# Side-chain changes in a nanobody against an Agarivorans DUF4019 protein

The site on this DUF4019 domain-containing protein from Agarivorans poses a mixed chemical problem. Its helices and strands place nonpolar and aromatic side chains beside charged groups, amides and exposed backbone, and a binder must cover that surface while compensating for the water it displaces. All structures and binding outcomes here come from computed predictions, not measurements.

Target sequence: MKINKELKTEAVNEALAWLHLIDNSHYGKAYKATADYFRSQISLDELSKRITLVNQQVGETTRRTFKSANHICKVPNAPVGDYVVIEFELEAEYLQKVIETVTPVFENGHWKVCGYYVSAA

Starting nanobody (VHH): EVQLVESGGGVVQPGGSLRLSCAASGFTLSRFIMAWYRQAAGIERELIASIFGEDDIRYVDSVKGRFTISRDNSENTMYLQMNSLRAEDTGLYYCARITVFQPRSPYWGQGTLVTVSS

Backbone model:
């Protein structure tokens, strides 16, 4: 399906809102903002543990800069759908050039996060 | 696509050594937080060691000084050198690519069994 600029901007805004929840340790709200399919694969407790592990490794975010947003429809062995893979360049307490990747999927008329990880630039 | 394959487990006496390997494919291992977990019978998997970037290496207290995590970026492989093994180190050992949430990407491999017994 073709995603217009408005929908893509909404996906980026949802990713930023989700990251704000994570940055402030509001994991319950962050968990509710994830896609149904992916909540079936990870509990709130496990999400919290994994985010804590990431934060221990990279430290607190000092700056986040939008880098890219790319629409894709196929993710191997995930439901076919409309995904936006969004990258931010992250400056954090312990590391300066980290890439944050957040992936919303369009689910029942709303963008829901279904992916988050960090990687070295 | 993403695969993690642990190997190197076996039976060893207390005080012995083993070296575990995690062969990674479908991603560049050095770009991610990578970790070793272990699972004893009847309990949850526990994180024991992690590595990110050049020199960010972390251990839980129970393995500090005995276990060493490392990686070989040219082979896209992570290692766990286990020395001074104890009976309580017995369990299934997993390597993991730390992703908080990612569609259809395995978090860990199938595991390799380490048995420490006389």
């Amino acid at each position: 399906m073709k995603i217009n600029k408005e929908l893509k901007t909404e996906a980026v805004n949802e990713a930023l809102a989700w990251l704000h929840l994570i940055d402030n340790s509001h994991y319950g709200k962050a968990y509710k903002a994830t896609a149904d399919y992916f909540r079936s694969q990870i509990s709130l407790d496990e999400l919290s543990k994994r985010i804590t592990l990431v934060n221990q490794q990279v430290g607190e975010t000092t700056r986040r800069t939008f880098k890219s947003a790319n629409h894709i429809c196929k993710v191997p062995n995930a439901p076919v759908g409309d995904y936006v893979v969004i990258e931010f360049e992250l400056e954090a307490e312990y590391l300066q050039k980290v890439i944050e990747t957040v992936t919303p999927v369009f689910e029942n008329g709303h963008w829901k996060v279904c992916g988050y990880y960090v990687s070295a630039a | 696509e993403v695969q993690l394959v642990e190997s190197g487990g076996g039976v060893v006496q207390p005080g012995g050594s083993l070296r575990l390997s995690c062969a990674a494919s479908g991603f560049t291992l050095s770009r991610f937080i990578m970790a070793w977990y272990r699972q004893a019978a009847g309990i949850e998997r526990e994180l024991i060691a992690s590595i990110f970037g050049e020199d960010d290496i972390r251990y839980v207290d129970s393995v500090k000084g005995r276990f060493t995590i490392s990686r070989d970026n040219s082979e896209n492989t992570m290692y766990l050198q286990m020395n001074s093994l104890r009976a309580e180190d017995t369990g299934l050992y997993y390597c993991a690519r730390i992703t908080v949430f990612q569609p259809r990407s395995p978090y860990w491999g199938q595991g390799t069994l380490v048995t420490v017994s006389s």

Numbering is sequential along each chain, not by an antibody scheme. Every change is made in the binder and compared with the baseline, the best design so far.

## Ile98→Asp

Ile98→Asp in CDR3 comes out far behind in the prediction. Isoleucine rests against Leu53 on a target helix, whereas the aspartate design cannot be placed reliably. The likely cost is a charge facing a nonpolar side chain.

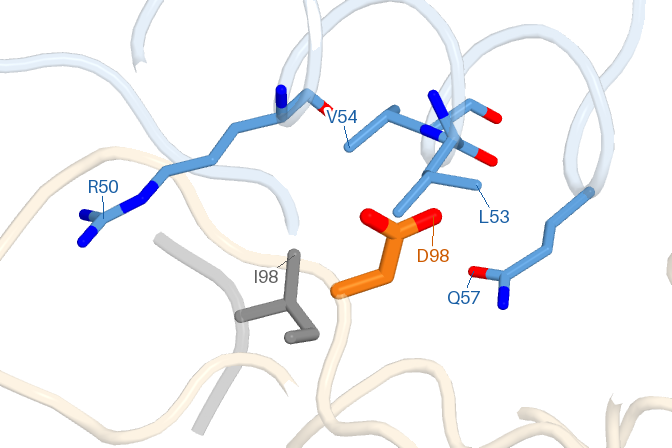
Ile98→Asp near target Leu53 and Val54, with the old side chain gray, the new one orange and target residues blue. Dashes in these pictures mark polar contacts in a single prediction; a bond that most other predictions lack is treated as absent in the text.

## Arg31→Pro and Arg58→Tyr

Together, Arg31→Pro in CDR1 and Arg58→Tyr in CDR2 rank lower. Proline keeps the backbone hydrogen bond to target Ala120 but loses the one from arginine's side chain. Tyr58 loses the hydrogen bond to target Gln56 and only grazes Gln57. Either change could be responsible.

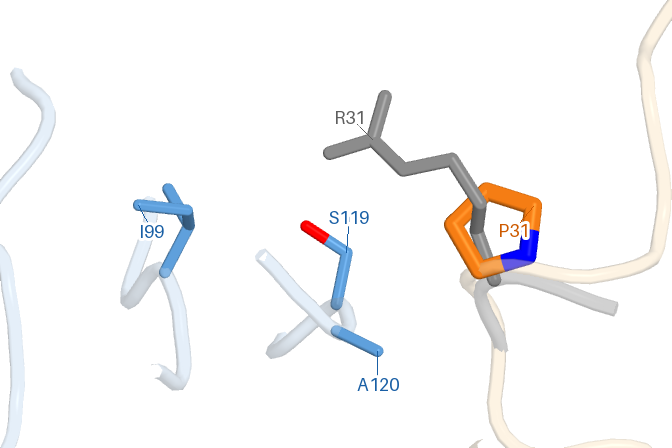
Arg31→Pro beside target Ser119 and Ala120.

## Phe101→Lys

Phe101→Lys in CDR3 is expected to hurt. Phenylalanine lies among target Phe38, Ile42 and Cys114 and pairs its backbone with Tyr116. Lysine gives these up and lies along target Gly115 and Tyr117, perhaps because the nonpolar patch accommodates a positive charge poorly.

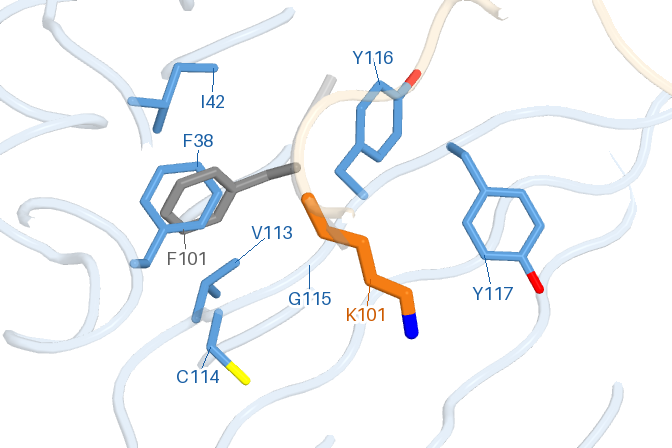
Phe101→Lys with target Phe38, Ile42, Gly115 and Tyr117.

## Arg58→Tyr

Alone, Arg58→Tyr ranks about level and is not kept. Here tyrosine preserves both the hydrogen bond to the target Gln56 backbone and the contact with Gln57. The earlier loss therefore probably comes from Pro31 or from the combination.

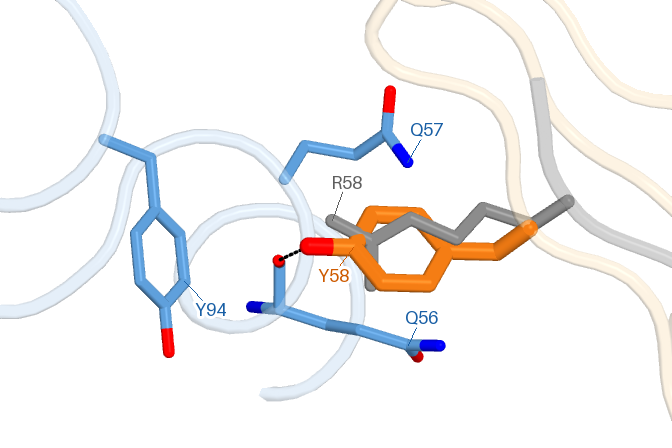
Arg58→Tyr beside target Gln56 and Gln57.

## Pro103→Tyr

Pro103→Tyr in CDR3 ranks higher and becomes the baseline. Proline touches target Phe38, Val75 and Cys114. Tyrosine keeps Cys114 and reaches Tyr37, Ala78, Pro79 and Tyr83, suggesting that a longer side chain fills this region better. Binder Asp56 and Arg58 also gain hydrogen bonds to target Gln57.

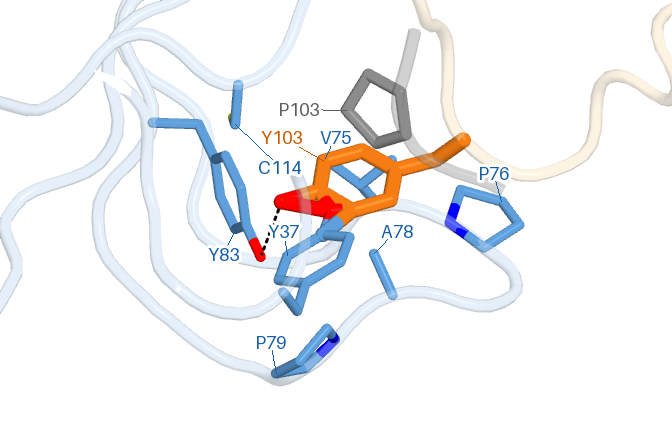
Pro103→Tyr among target Tyr37, Ala78, Pro79 and Tyr83.

## Arg104→Gly

Arg104→Gly in CDR3 makes little predicted difference and is not kept. Arginine leans on Asn77 in a target loop, which glycine scarcely reaches, so that contact seems to contribute little.

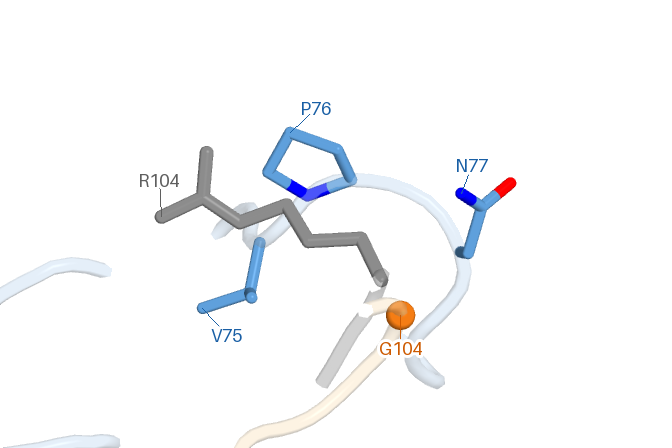
Arg104→Gly near target Val75, Pro76 and Asn77.

## Ile51→Met and Thr99→Ile

The design combining Ile51→Met in CDR2 with Thr99→Ile in CDR3 comes out ahead, and both carry forward. Position 51 stays at the fringe of target Gln57, while position 99 stays against target Tyr117. Isoleucine may suit that ring better, but this comparison cannot separate the changes.

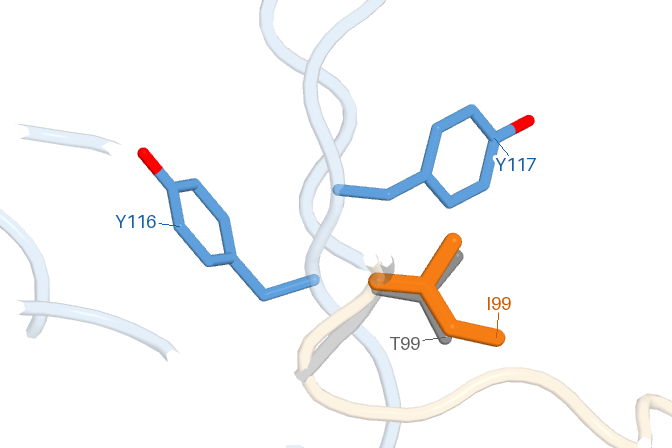
Thr99→Ile beside target Tyr116 and Tyr117.

## Arg104→Gly with Met51 and Ile99 present

On this baseline, Arg104→Gly ranks higher and is kept. Contact with target Asn77 again fades, so the contacts do not explain the different outcome. Glycine's flexibility may help only in some sequence contexts.

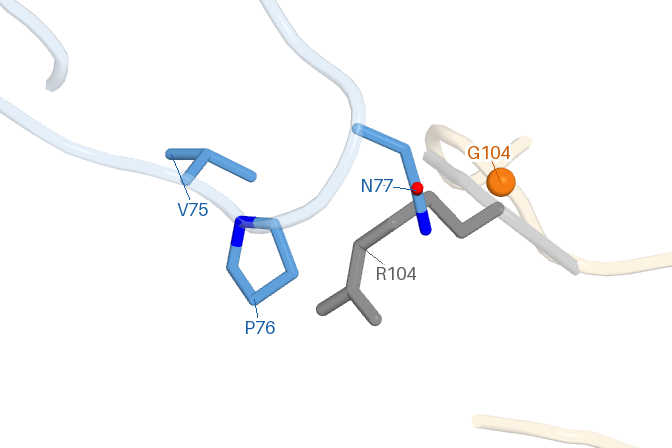
Arg104→Gly alongside target Pro76 and Asn77.

## Ile99→Thr

The reversal Ile99→Thr falls behind in the prediction. Both residues touch target Tyr117, but threonine's hydroxyl plausibly suits the ring less well than hydrocarbon does. Because binder Met51 remains, this design isolates a benefit from Ile99.

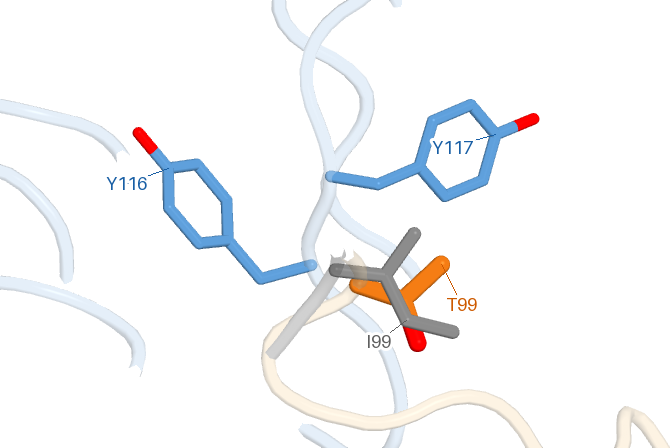
Ile99→Thr next to target Tyr116 and Tyr117.

## Val100→Trp

Val100→Trp in CDR3 ranks far lower. Valine fits against target Arg50, Ile51 and Tyr116, with its backbone hydrogen-bonded to Arg50 and Tyr116. Tryptophan extends to target Trp18, Phe38 and Ile42, but those bonds disappear, as does the one from binder Phe101 to Tyr116. Its bulk probably pries the loop off the target strand.

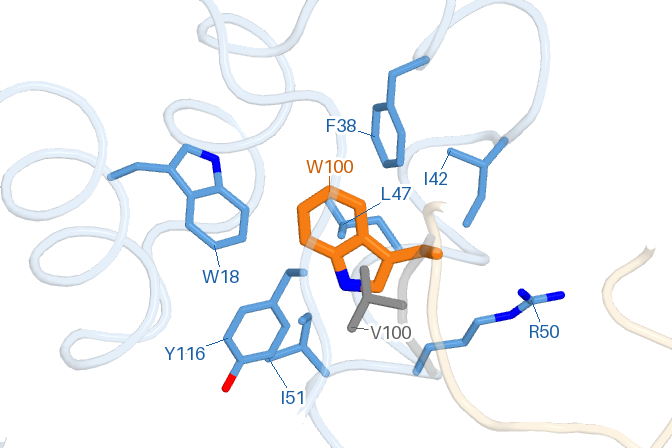
Val100→Trp among target Trp18, Phe38, Arg50 and Tyr116.

## Phe101→Glu

With Phe101→Glu, the ranking is about unchanged and the baseline stays. Glutamate only brushes target Phe38, Ile42 and Cys114, and loses the backbone bond to Tyr116. The contacts do not explain this tolerance. Lysine loses that bond too, so its penalty may reflect its charge or the different baseline.

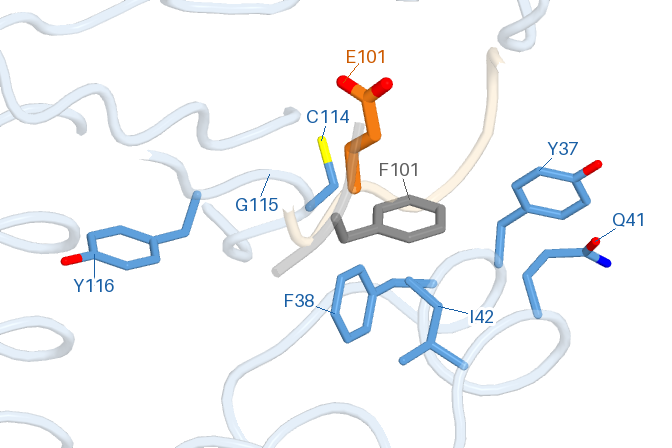
Phe101→Glu near target Phe38, Ile42 and Cys114.

## Ile99→Val

Ile99→Val comes out about even and is not adopted. Valine maintains the contact with target Tyr117, suggesting that a smaller branched, nonpolar side chain is enough.

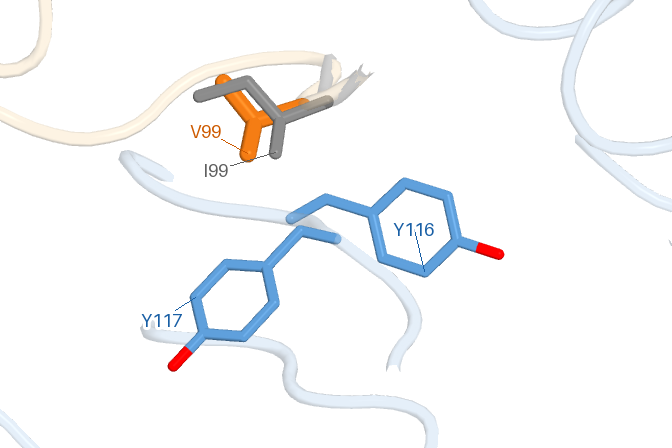
Ile99→Val with target Tyr116 and Tyr117.

## Phe101→Met

Phe101→Met is expected neither to help nor to hurt, so phenylalanine stays. Methionine retains target Phe38 and the backbone bond to Tyr116, while trading neighbours such as Tyr37 and Ile42 for Trp18 and Thr34. An aromatic ring appears unnecessary here.

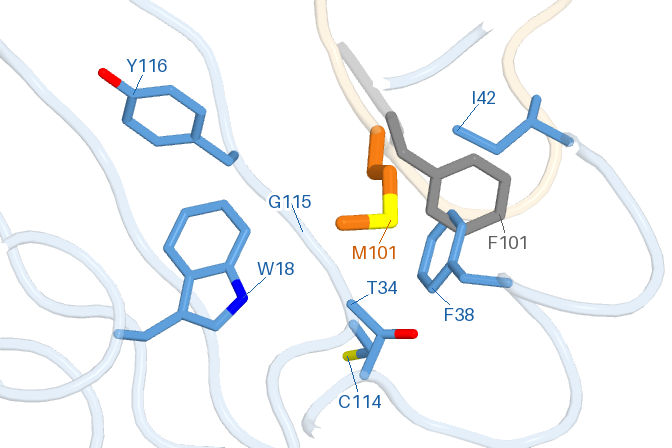
Phe101→Met among target Trp18, Thr34, Phe38 and Tyr116.

## Tyr107→Asp

Tyr107→Asp in CDR3 ranks lower. Tyrosine lies against target Arg50, and aspartate replaces that contact with a salt bridge. The charge pair may not repay the loss of the ring and the cost of stripping water from a carboxylate.

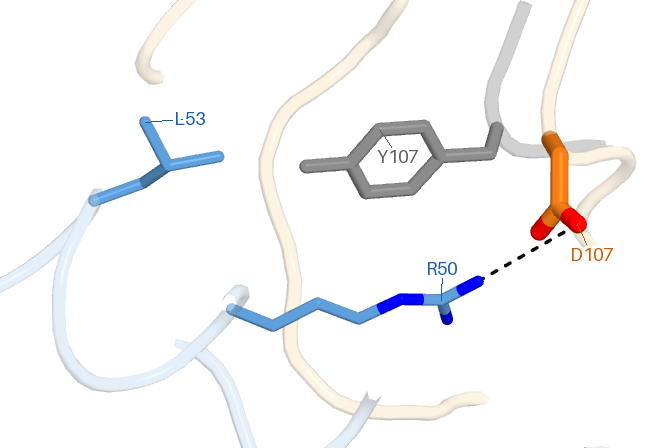
Tyr107→Asp beside target Arg50 and Leu53.

## Tyr107→Glu

Tyr107→Glu also comes out behind. The longer acid forms a salt bridge with target Arg50 but approaches the like charge of target Glu46. Since both acids rank lower, losing the ring is a likelier shared cause than that repulsion.

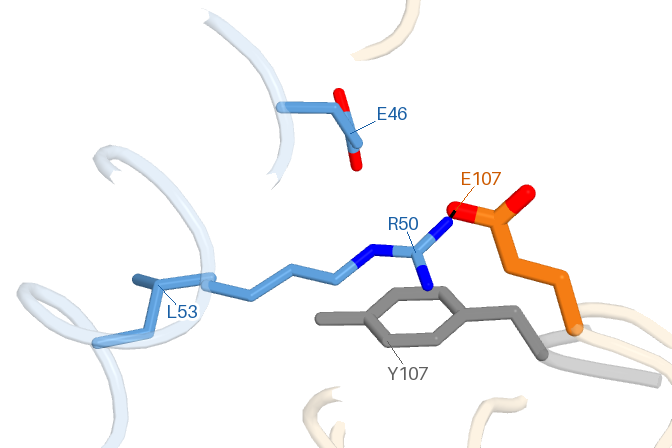
Tyr107→Glu near target Glu46, Arg50 and Leu53.

## Arg31→Gln and Tyr103→Met

Pairing Arg31→Gln with Tyr103→Met leaves the ranking about the same, and neither is kept. Glutamine holds the backbone bond to target Ala120 but loses the side-chain bond. Methionine covers tyrosine's target neighbours except Pro79. Both changes seem tolerated, although opposing effects could cancel.

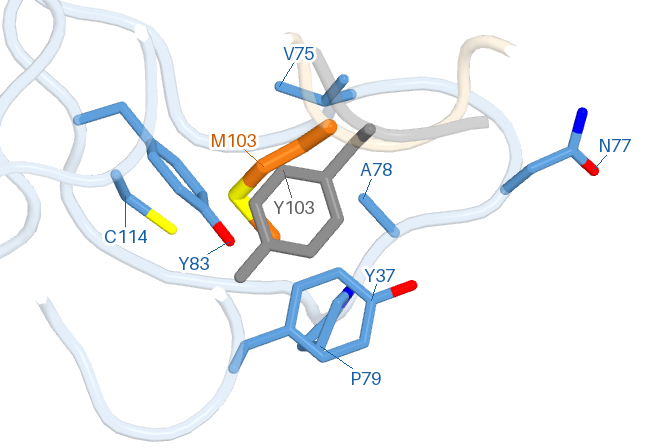
Tyr103→Met among target Tyr37, Val75, Tyr83 and Cys114.

## Tyr103→Leu

Tyr103→Leu roughly ties with the baseline, which stays. Leucine loses target Pro79 but still meets Tyr37, Val75, Ala78, Tyr83 and Cys114. Nonpolar reach apparently matters more than tyrosine's ring or hydroxyl.

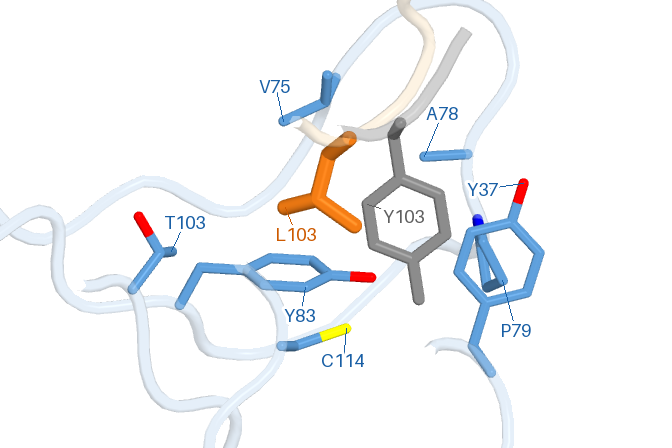
Tyr103→Leu with target Tyr37, Val75, Pro79 and Tyr83.

## Ile99→Asn

Ile99→Asn is expected to hurt badly. Asparagine still touches target Tyr117, while binder Phe101 shifts its contacts and binder Arg58 loses a hydrogen bond to target Gln57. A polar amide probably suits this spot poorly, consistent with isoleucine and valine ranking above threonine.

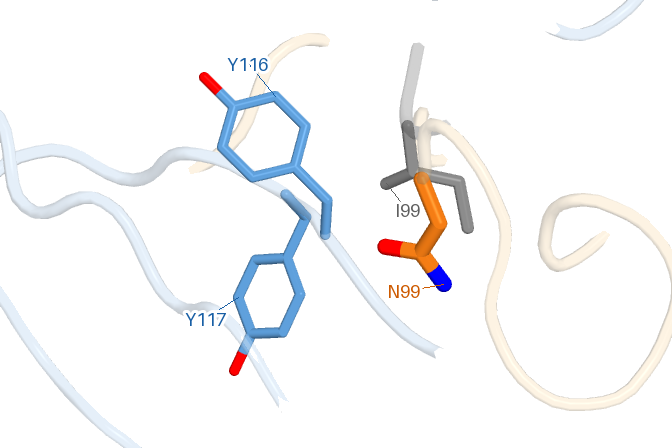
Ile99→Asn beside target Tyr116 and Tyr117.

## Ile51→Met, Thr99→Ile, Pro103→Tyr and Arg104→Gly combined

The best design overall carries these four changes. It ranks far higher than the start, and its interface is predicted with confidence.

Final nanobody: EVQLVESGGGVVQPGGSLRLSCAASGFTLSRFIMAWYRQAAGIERELIASMFGEDDIRYVDSVKGRFTISRDNSENTMYLQMNSLRAEDTGLYYCARIIVFQYGSPYWGQGTLVTVSS

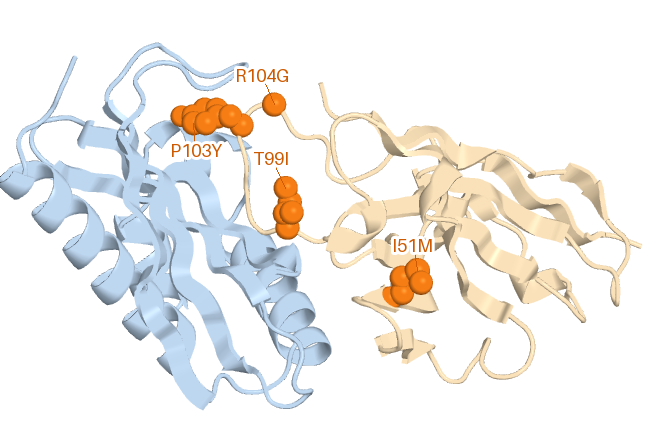
The final complex, with the target pale blue, the binder pale orange and side chains that differ from the start as orange spheres.

## What the predictions favor

The predictions favor a largely nonpolar CDR3 whose backbone pairs with the target strand at Tyr116. Binder Ile98 covers target Leu53, isoleucine or valine at 99 meets target Tyr117, and a compact Val100 preserves the pairing. Binder position 103 suits tyrosine or leucine, and possibly methionine, reaching target Tyr37 and Tyr83. At binder 107, tyrosine against target Arg50 is preferred to a salt bridge.

Around this core, binder Arg31 bonds to target Ala120, and binder Ser50, Phe52, Asp56 and Arg58 gather around target Gln57. Binder position 101 accepts phenylalanine, methionine or glutamate. Gly104 helps in only one of the backgrounds tried, and Met51 has no isolated benefit.

The predictions weigh most heavily against aspartate at binder position 98, asparagine at 99 and tryptophan at 100. They also disfavor threonine at 99, lysine at 101, either acid at 107 and probably proline at 31.